# A nanobody against Campylobacterota acylphosphatase

The target was acylphosphatase from Campylobacterota: MEWYRFIIHGRVQGVFYRKFVSQALMRKQIKGYIQNLPDDTVEVVVEIFDDDFDSVMKILKEGSPLSSIDEITYEIIDDAQFNTDGFEIRY

The starting binder was this nanobody, numbered sequentially along its chain: QVQLVESGGGSVQPGGSLRLSCVVSGYGFTIHAMGWFRQVPGKGLEWVSGIKWDSGTKYYADSVKGRFTISQDNAKNTVYLQMNSLKPEDTAMYYCAAALKDPSTGKYQEYWGKGTQVTVSS

This is the structural model for those sequences.
């Protein structure tokens, strides 16, 4: 199980992206968080098995009905400082 | 300060119609998008419809396409949802949501109304 950090580029702020993505990840009982970044991107950090990567990527690419995704980059990170019991939206 | 106020909810029989309204009030913002969501108690929030404020481009969930129509009145900062051919499964609390842009920072904030109940029952 690894911590993944995704950065989503596109029309992803002000289109309810965080709401749609968080609901989908919560349904899969995935731990982590999502937040808007100052550079108009969205950050998603999750603790998942490698087998979950494709399903998470599909959720991130689908986004919200009003969103448009240009690019998603990712990296595996060392232990996240945020030990949560679930998935949260950060503001 | 920003407020979203929904109205137009109520009880109807299957096949009936209702029109929801949502007014955005306050200063210091630009409306970017508005939408309607609904929730049945004990279940997750479901997106129903959305509209991009500048273009007027309209979006619908498959479950309501052809029955619901979203529209806007830019002069009144108001979004509407015309709901026709209502079914028992449309019963829910309907929430208005707005994505507002702060012109000074360029940042978006998403605001939610308190909801209006729609009940469809025989």
């Amino acid at each position: 199980m690894e911590w993944y950090r995704f950065i989503i580029h596109g029309r992803v702020q002000g289109v309810f992206y965080r709401k749609f993505v968080s609901q989908a990840l919560m349904r899969k009982q995935i731990k982590g968080y999502i937040q808007n970044l100052p550079d108009d991107t969205v950050e998603v950090v999750v603790e998942i098995f490698d087998d979950d990567f494709d399903s998470v990527m599909k959720i991130l690419k689908e986004g919200s009905p009003l969103s448009s995704i240009d690019e998603i980059t990712y990296e595996i990170i060392d232990d996240a400082q945020f030990n949560t019991d679930g998935f949260e939206i950060r503001y | 300060q920003v407020q979203l106020v929904e109205s137009g909810g109520g009880s109807v029989q299957p096949g009936g119609s209702l029109r929801l309204s949502c007014v955005v009030s306050g200063y210091g913002f630009t409306i970017h998008a508005m939408g309607w969501f609904r929730q049945v108690p004990g279940k997750g929030l479901e997106w129903v419809s959305g509209i991009k404020w500048d273009s007027g481009t309209k979006y619908y969930a498959d479950s309501v396409k052809g029955r619901f129509t979203i529209s806007q009145d830019n002069a009144k900062n108001t979004v509407y949802l015309q709901m026709n051919s209502l079914k028992p499964e449309d019963t829910a609390m309907y929430y208005c949501a707005a994505a507002l842009k702060d012109p000074s920072t360029g940042k978006y904030q998403e605001y939610w109304g308190k909801g209006t109940q729609v009940t469809v029952s025989s």

All structures and binding effects described here were predicted by computation, and none was measured in an experiment.

## The CDR3 loop and binder position 59

The first candidate changed binder alanine 98 to arginine and was predicted to diminish binding relative to the starting design, the initial incumbent. Ala98, in CDR3, had only grazed target Phe16. The arginine variant could not be placed reliably on the target, so there were no new contacts to explain the loss.

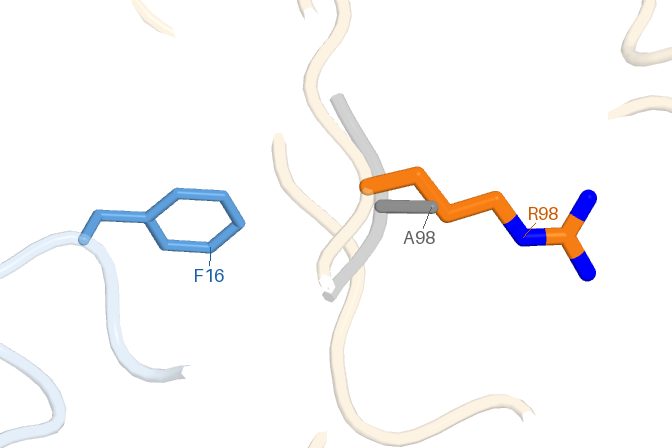
Binder alanine 98 to arginine beside target Phe16, with the old side chain in gray, the new one in orange and the target in blue. Each close-up shows one of several predicted models, with close polar atoms joined by dashes; only those that persist from model to model count as bonds in the text.

The next candidate combined two CDR3 substitutions, lysine 107 to leucine and glutamate 110 to valine, and was predicted to be damaging. Binder Lys107 had no stable partner, whereas Glu110 had rested against target Phe16 and hydrogen-bonded to its backbone. No dependable binding geometry emerged. Position 110 was the likelier cause, though this pair alone could not show it.

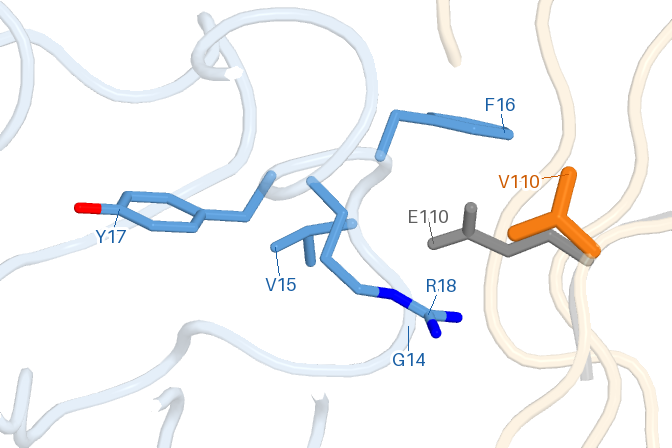
Binder glutamate 110 to valine beside the target segment from Gly14 to Arg18.

Changing binder alanine 98 to serine and lysine 107 to valine was predicted to be tolerated. Ser98 still skimmed target Phe16, and Val107 came lightly against target Gln13, Asn36, Leu37 and Pro38. Binder Tyr108 gained backbone hydrogen bonds to target Arg18 and Asn36, while binder Glu110 lost its bond to the Phe16 backbone. These changes may have cancelled out, and the incumbent stayed.

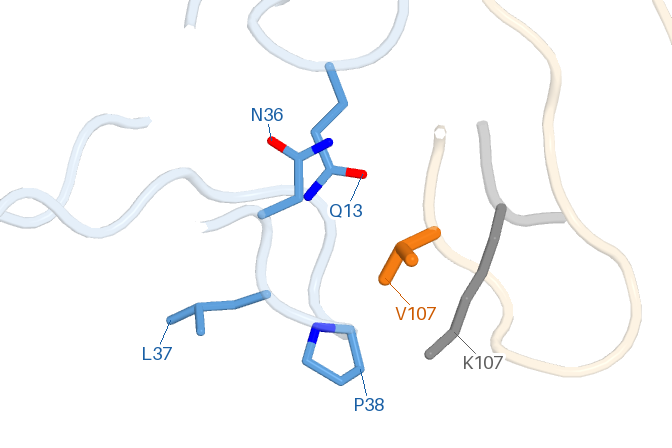
Binder lysine 107 to valine, with target Gln13, Asn36, Leu37 and Pro38.

In CDR2, tyrosine 59 to leucine left predicted binding about the same. The tyrosine had leaned on target Leu66, and the leucine reached both Pro65 and Leu66. Elsewhere, binder His32 gained a hydrogen bond to target Arg11. An aliphatic side chain apparently served this nonpolar patch as well as a ring did, but the substitution was not kept.

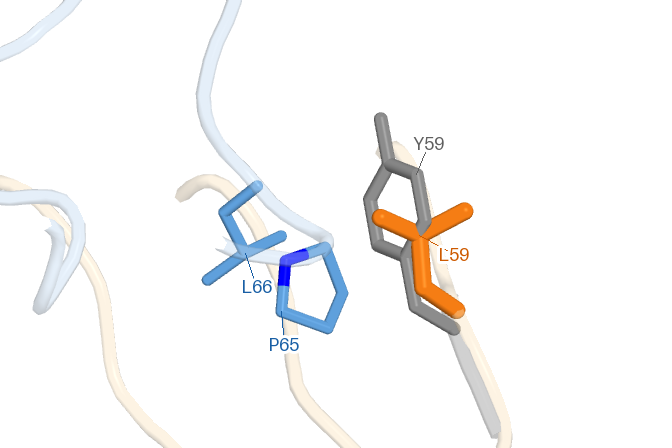
Binder tyrosine 59 to leucine, with target Pro65 and Leu66.

Binder glutamate 110 to valine, now on its own, was predicted to diminish binding. The modelled complex was again uncertain, so this substitution was enough to do harm without any change at position 107. A valine side chain is short, branched and unable to form hydrogen bonds, and it probably suited the exposed backbone at target Phe16 less well than glutamate had.

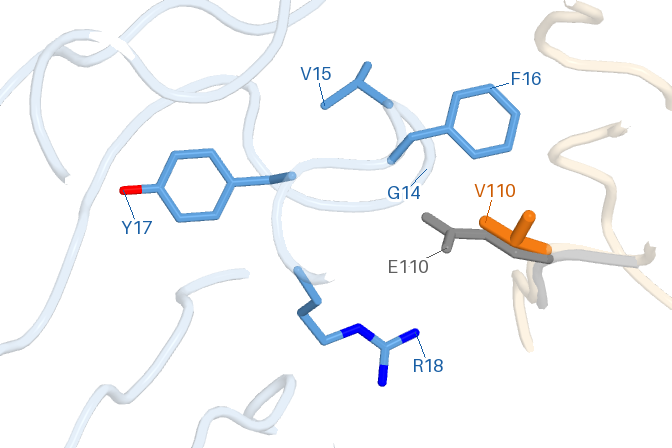
Binder glutamate 110 to valine, laid onto the earlier design's pose, with target Gly14 through Arg18.

A candidate carrying binder tyrosine 59 to methionine and alanine 98 to tyrosine was predicted to be tolerated. Met59 preserved the contact with target Leu66, and Tyr98, despite its bulk, only brushed target Phe16. A salt bridge appeared between binder Asp54 and target Arg11 without a net benefit, so the starting design remained the incumbent.

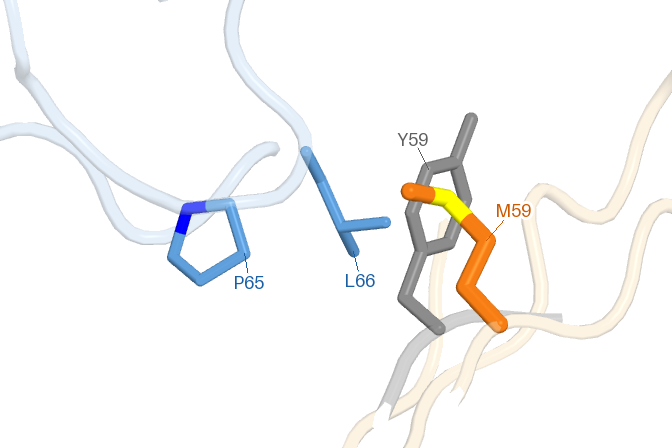
Binder tyrosine 59 to methionine, with target Pro65 and Leu66.

Binder tyrosine 59 to arginine with glutamate 110 to lysine was predicted to be severely damaging. The original residues had met target Leu66 and Phe16, respectively, and the variant found no convincing placement. Added positive charge plausibly suited neither the nonpolar Leu66 nor the neighborhood of target Arg18 and Lys19, but the two effects could not be separated.

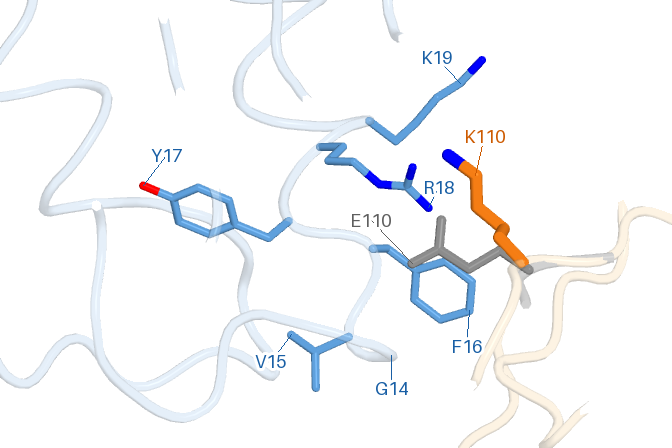
Binder glutamate 110 to lysine, laid onto the earlier design's pose, with target Gly14 through Lys19.

## CDR1 and its neighboring loops

In CDR1, histidine 32 to methionine together with alanine 33 to methionine was predicted to boost binding greatly. His32 had lain against target Gly14, and Ala33 had made only glancing contacts. The nanobody now shifted, with Met33 settling onto target Pro65 and Leu66 while Met32 just reached Leu66.

Binder Trp47 gained a backbone hydrogen bond to target Gln23 but left Pro65, and binder Lys52 no longer sat near the like charge of target Arg11. Nonpolar burial and reduced repulsion may both have helped, though neither substitution could be credited alone. This candidate became the incumbent.

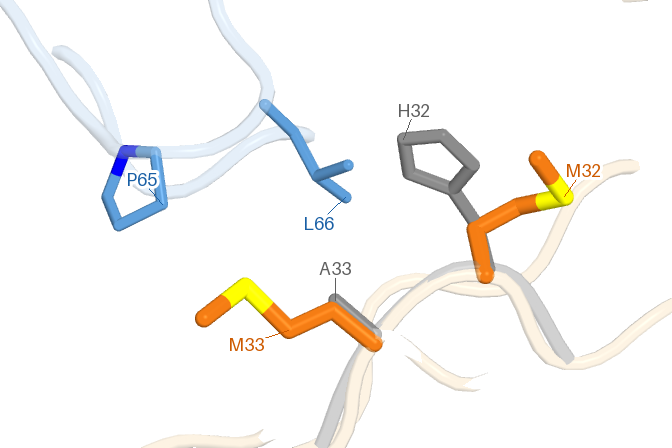
Binder histidine 32 to methionine and alanine 33 to methionine near target Pro65 and Leu66, with the old binder laid onto the new pose.

On that background, binder tyrosine 108 to glutamate and glutamate 110 to aspartate were predicted to diminish binding sharply. Tyr108 had covered target Arg11, Gly14 and Val15, whereas Glu108 offered a hydrogen bond to the Gly14 backbone. The shorter Asp110 formed a salt bridge with target Arg18 but lacked the bond to the Phe16 backbone. The binder moved and its Met33 left target Pro65, suggesting that the new polar contacts did not repay the disruption.

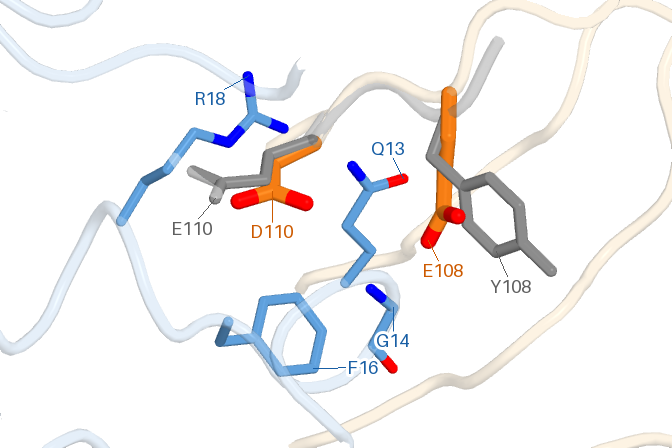
Binder tyrosine 108 to glutamate and glutamate 110 to aspartate near target Gln13, Gly14, Phe16 and Arg18, with the old binder laid onto the new pose.

Pairing binder methionine 33 to serine with tyrosine 108 to glutamate was predicted to be damaging. In a shifted pose, both new residues hydrogen-bonded to the backbone of target Gly14, and Glu108 made a backbone hydrogen bond to target Arg18. Gone were the contacts of Met33 with target Pro65 and Leu66 and of Tyr108 with target Arg11 and Val15. Those losses may have outweighed the gains in this setting.

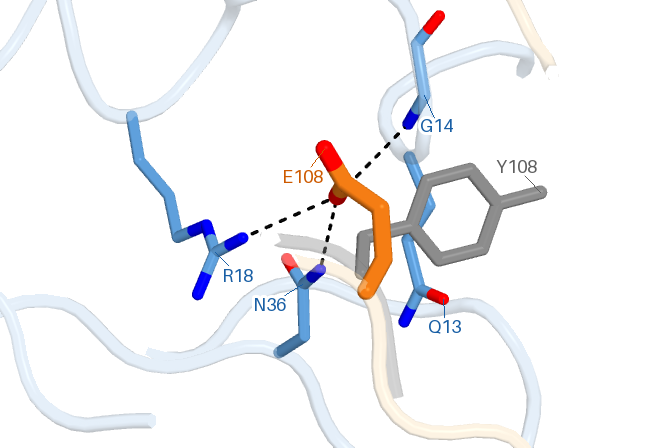
Binder tyrosine 108 to glutamate near target Gln13, Gly14, Arg18 and Asn36, with the old binder laid onto the new pose.

Pairing binder methionine 33 to serine with lysine 52 to leucine, in CDR2, was predicted to be advantageous. The pose shifted, and Ser33 again bonded to the backbone of target Gly14. Lys52 had contacted target Pro65 and Leu66 and bonded to the Pro65 backbone, while Leu52 lay against target Arg11 and Leu66. In the framework, Phe37 and Trp47 returned to target Phe20 and Pro65, respectively.

An uncharged side chain was plausibly a better neighbor for that arginine. The new incumbent carried Met32, Ser33 and Leu52.

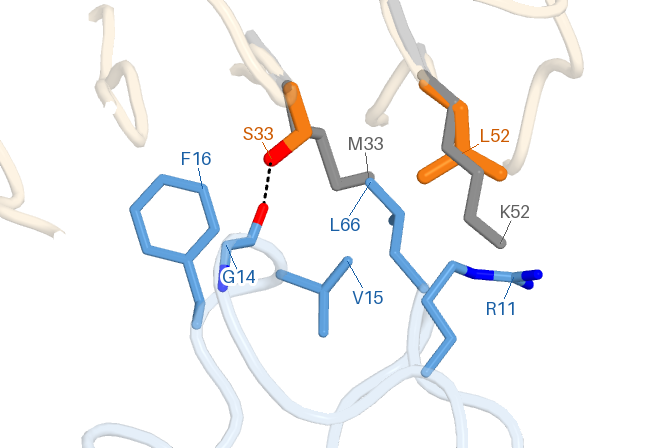
Binder methionine 33 to serine and lysine 52 to leucine near target Arg11, Gly14, Val15, Phe16 and Leu66, with the old binder laid onto the new pose.

## Around the target's Gly14 loop

A large loss of binding was predicted for binder serine 33 to threonine with glutamate 110 to phenylalanine. Thr33 kept the bond to target Gly14 and added contacts with Val15 and Leu66. Phe110 met target Gly14 as well as Phe16, the glutamate's partner. However, binder Ala99 left target Phe16, binder Trp47 left target Leu66, and binder Tyr59 lost a hydrogen bond to target Arg11. The added bulk may have displaced these neighbors.

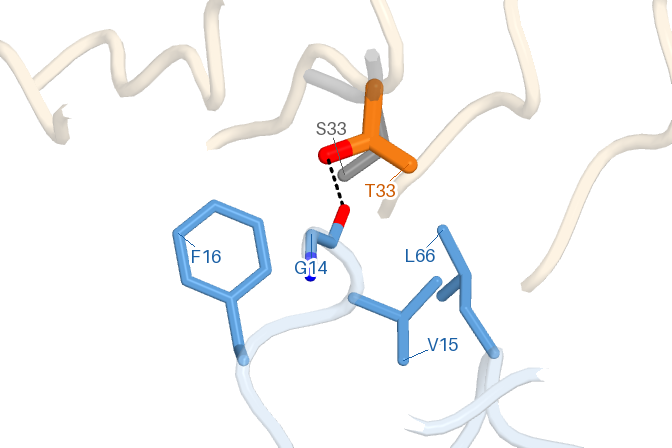
Binder serine 33 to threonine, with target Gly14, Val15, Phe16 and Leu66.

Binder tyrosine 108 to valine with glutamate 110 to glutamine was predicted to be tolerated, and the incumbent stood. Position 108 traded contacts with target Gln13 and Gly14 for a backbone hydrogen bond to Arg18. Gln110 stayed against target Phe16 and also reached Lys19. A negative charge at 110 therefore seemed dispensable here when length and polarity were preserved.

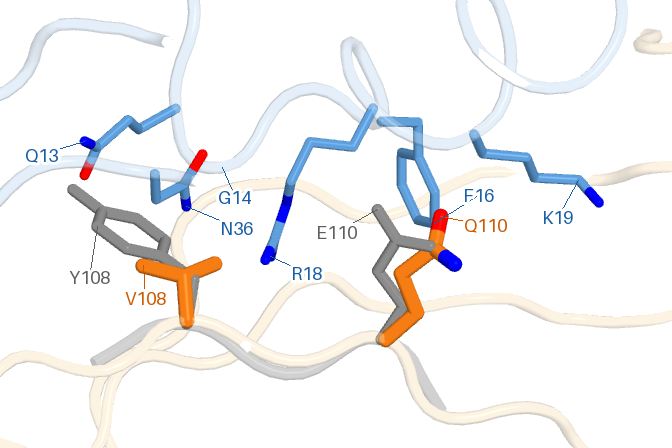
Binder tyrosine 108 to valine and glutamate 110 to glutamine, with target Gln13, Gly14, Phe16, Arg18, Lys19 and Asn36.

The single CDR3 substitution alanine 99 to tyrosine was predicted to be highly damaging. Like alanine, the tyrosine contacted target Gly14 and Phe16, and it added a hydrogen bond to Arg18. Yet binder Trp47 parted from target Leu66, and binder Tyr59 lost its bond to target Arg11. A large ring where a methyl group had fitted probably disturbed the seating of the wider interface.

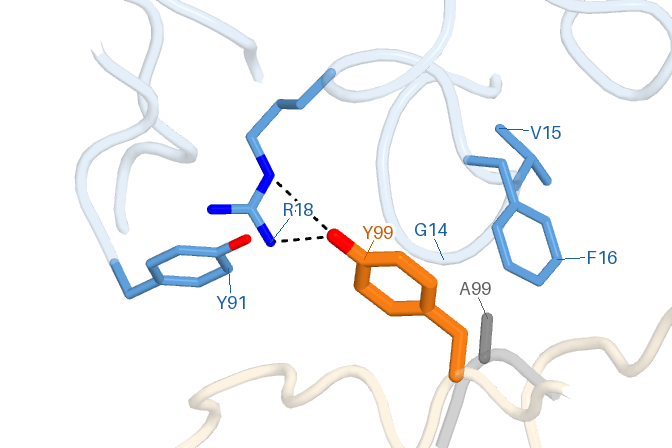
Binder alanine 99 to tyrosine, with target Gly14, Val15, Phe16, Arg18 and Tyr91.

Changing binder serine 33 to alanine and alanine 99 to serine was predicted to diminish binding. Without a hydroxyl, position 33 lost its hydrogen bond to target Gly14 and made only faint contacts. Ser99 still sat against target Gly14 and Phe16. The cost could have come from the missing bond, from a polar group beside the phenyl ring, or from both.

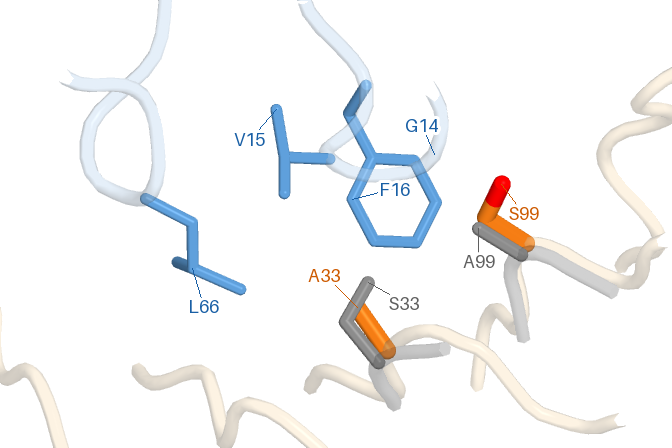
Binder serine 33 to alanine and alanine 99 to serine, with target Gly14, Val15, Phe16 and Leu66.

Binder tyrosine 108 to glutamate, this time alone, was predicted to boost binding. The tyrosine had rested on target Gln13 and Gly14. Glutamate stayed against Gly14 and bonded to its backbone, formed a salt bridge and a backbone hydrogen bond with target Arg18, and hydrogen-bonded to target Asn36. A carboxylate appeared well matched to this polar, positively charged site, and the candidate became the incumbent.

The earlier candidates containing Glu108 had both retained binder Lys52. The one with Ser33 differed from this design only at that position, which indicated that leucine there mattered to the predicted gain.

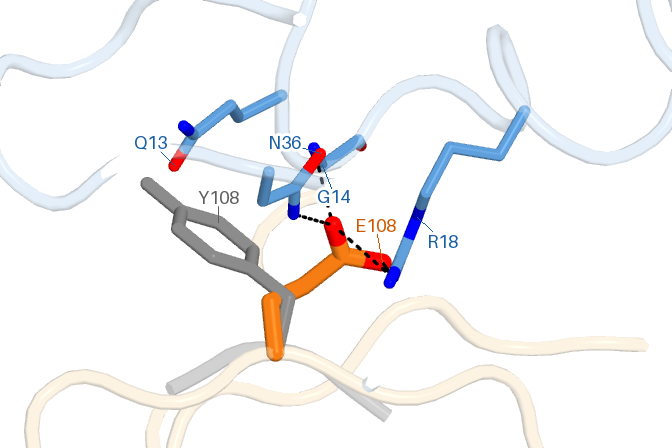
Binder tyrosine 108 to glutamate, with target Gln13, Gly14, Arg18 and Asn36.

Binder leucine 52 to tyrosine with alanine 98 to leucine was predicted to diminish binding greatly. Tyr52 kept the contacts with target Arg11 and Leu66 and bonded to the Leu66 backbone, while Leu98 remained at the fringe of target Phe16. Binder Asp54 gained a salt bridge to target Arg11, but binder Tyr59 lost its bond to that residue. Binder Trp47 and Glu108 also lost their close fit against target Leu66 and Gly14, respectively. Crowding at 52 seemed the likelier cause, since a bulky residue at 98 had been tolerated before, but neither substitution was tested alone.

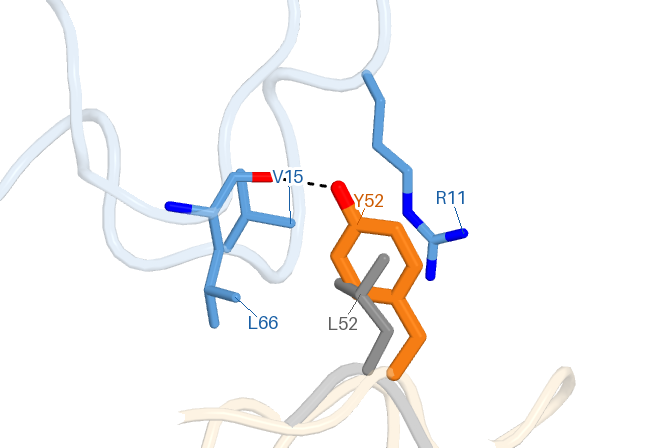
Binder leucine 52 to tyrosine, with target Arg11, Val15 and Leu66.

## The interface as a whole

The best design overall carried histidine 32 to methionine, alanine 33 to serine, lysine 52 to leucine and tyrosine 108 to glutamate. It was predicted to bind far better than the starting nanobody, and its interface was modelled with confidence.

Its sequence was: QVQLVESGGGSVQPGGSLRLSCVVSGYGFTIMSMGWFRQVPGKGLEWVSGILWDSGTKYYADSVKGRFTISQDNAKNTVYLQMNSLKPEDTAMYYCAAALKDPSTGKEQEYWGKGTQVTVSS

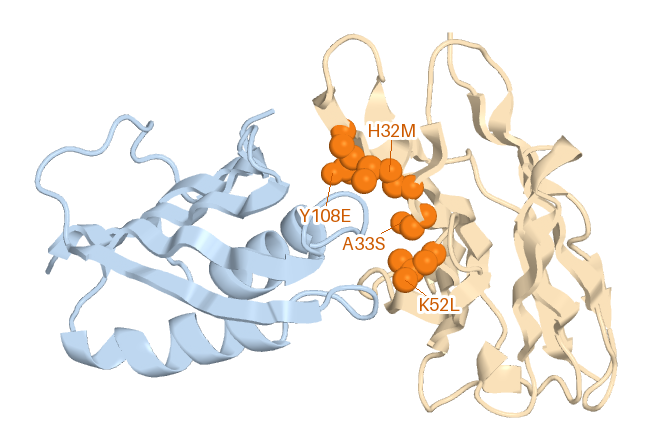
The whole final complex, with the target in pale blue, the binder in pale orange and the side chains that differ from the start as orange spheres.

The predictions favored a binder that met the target's Gly14 loop with well-placed polar groups: a small hydroxyl side chain at binder position 33, and a glutamate at 108 that also reached target Arg18 and Asn36. That pairing was favored with leucine, rather than lysine, at binder position 52, against target Arg11 and Leu66. Binder Met32 also lay on Gly14, though its own contribution was never isolated.

Around these residues, binder Phe37, Trp47, Tyr59, Ala97 and Ala99 covered the nonpolar surface of target Phe16, Phe20, Pro65 and Leu66. The predictions favored keeping binder position 99 small and nonpolar and position 110 long and polar, as glutamate or glutamine. Position 59 accepted leucine or methionine in the starting background.

Valine at 110, tyrosine at 99 and added positive charge were disfavored, as were the candidates that put aromatic rings at 52 or 110. A new local contact was a poor guide to predicted binding when established contacts elsewhere were lost with it.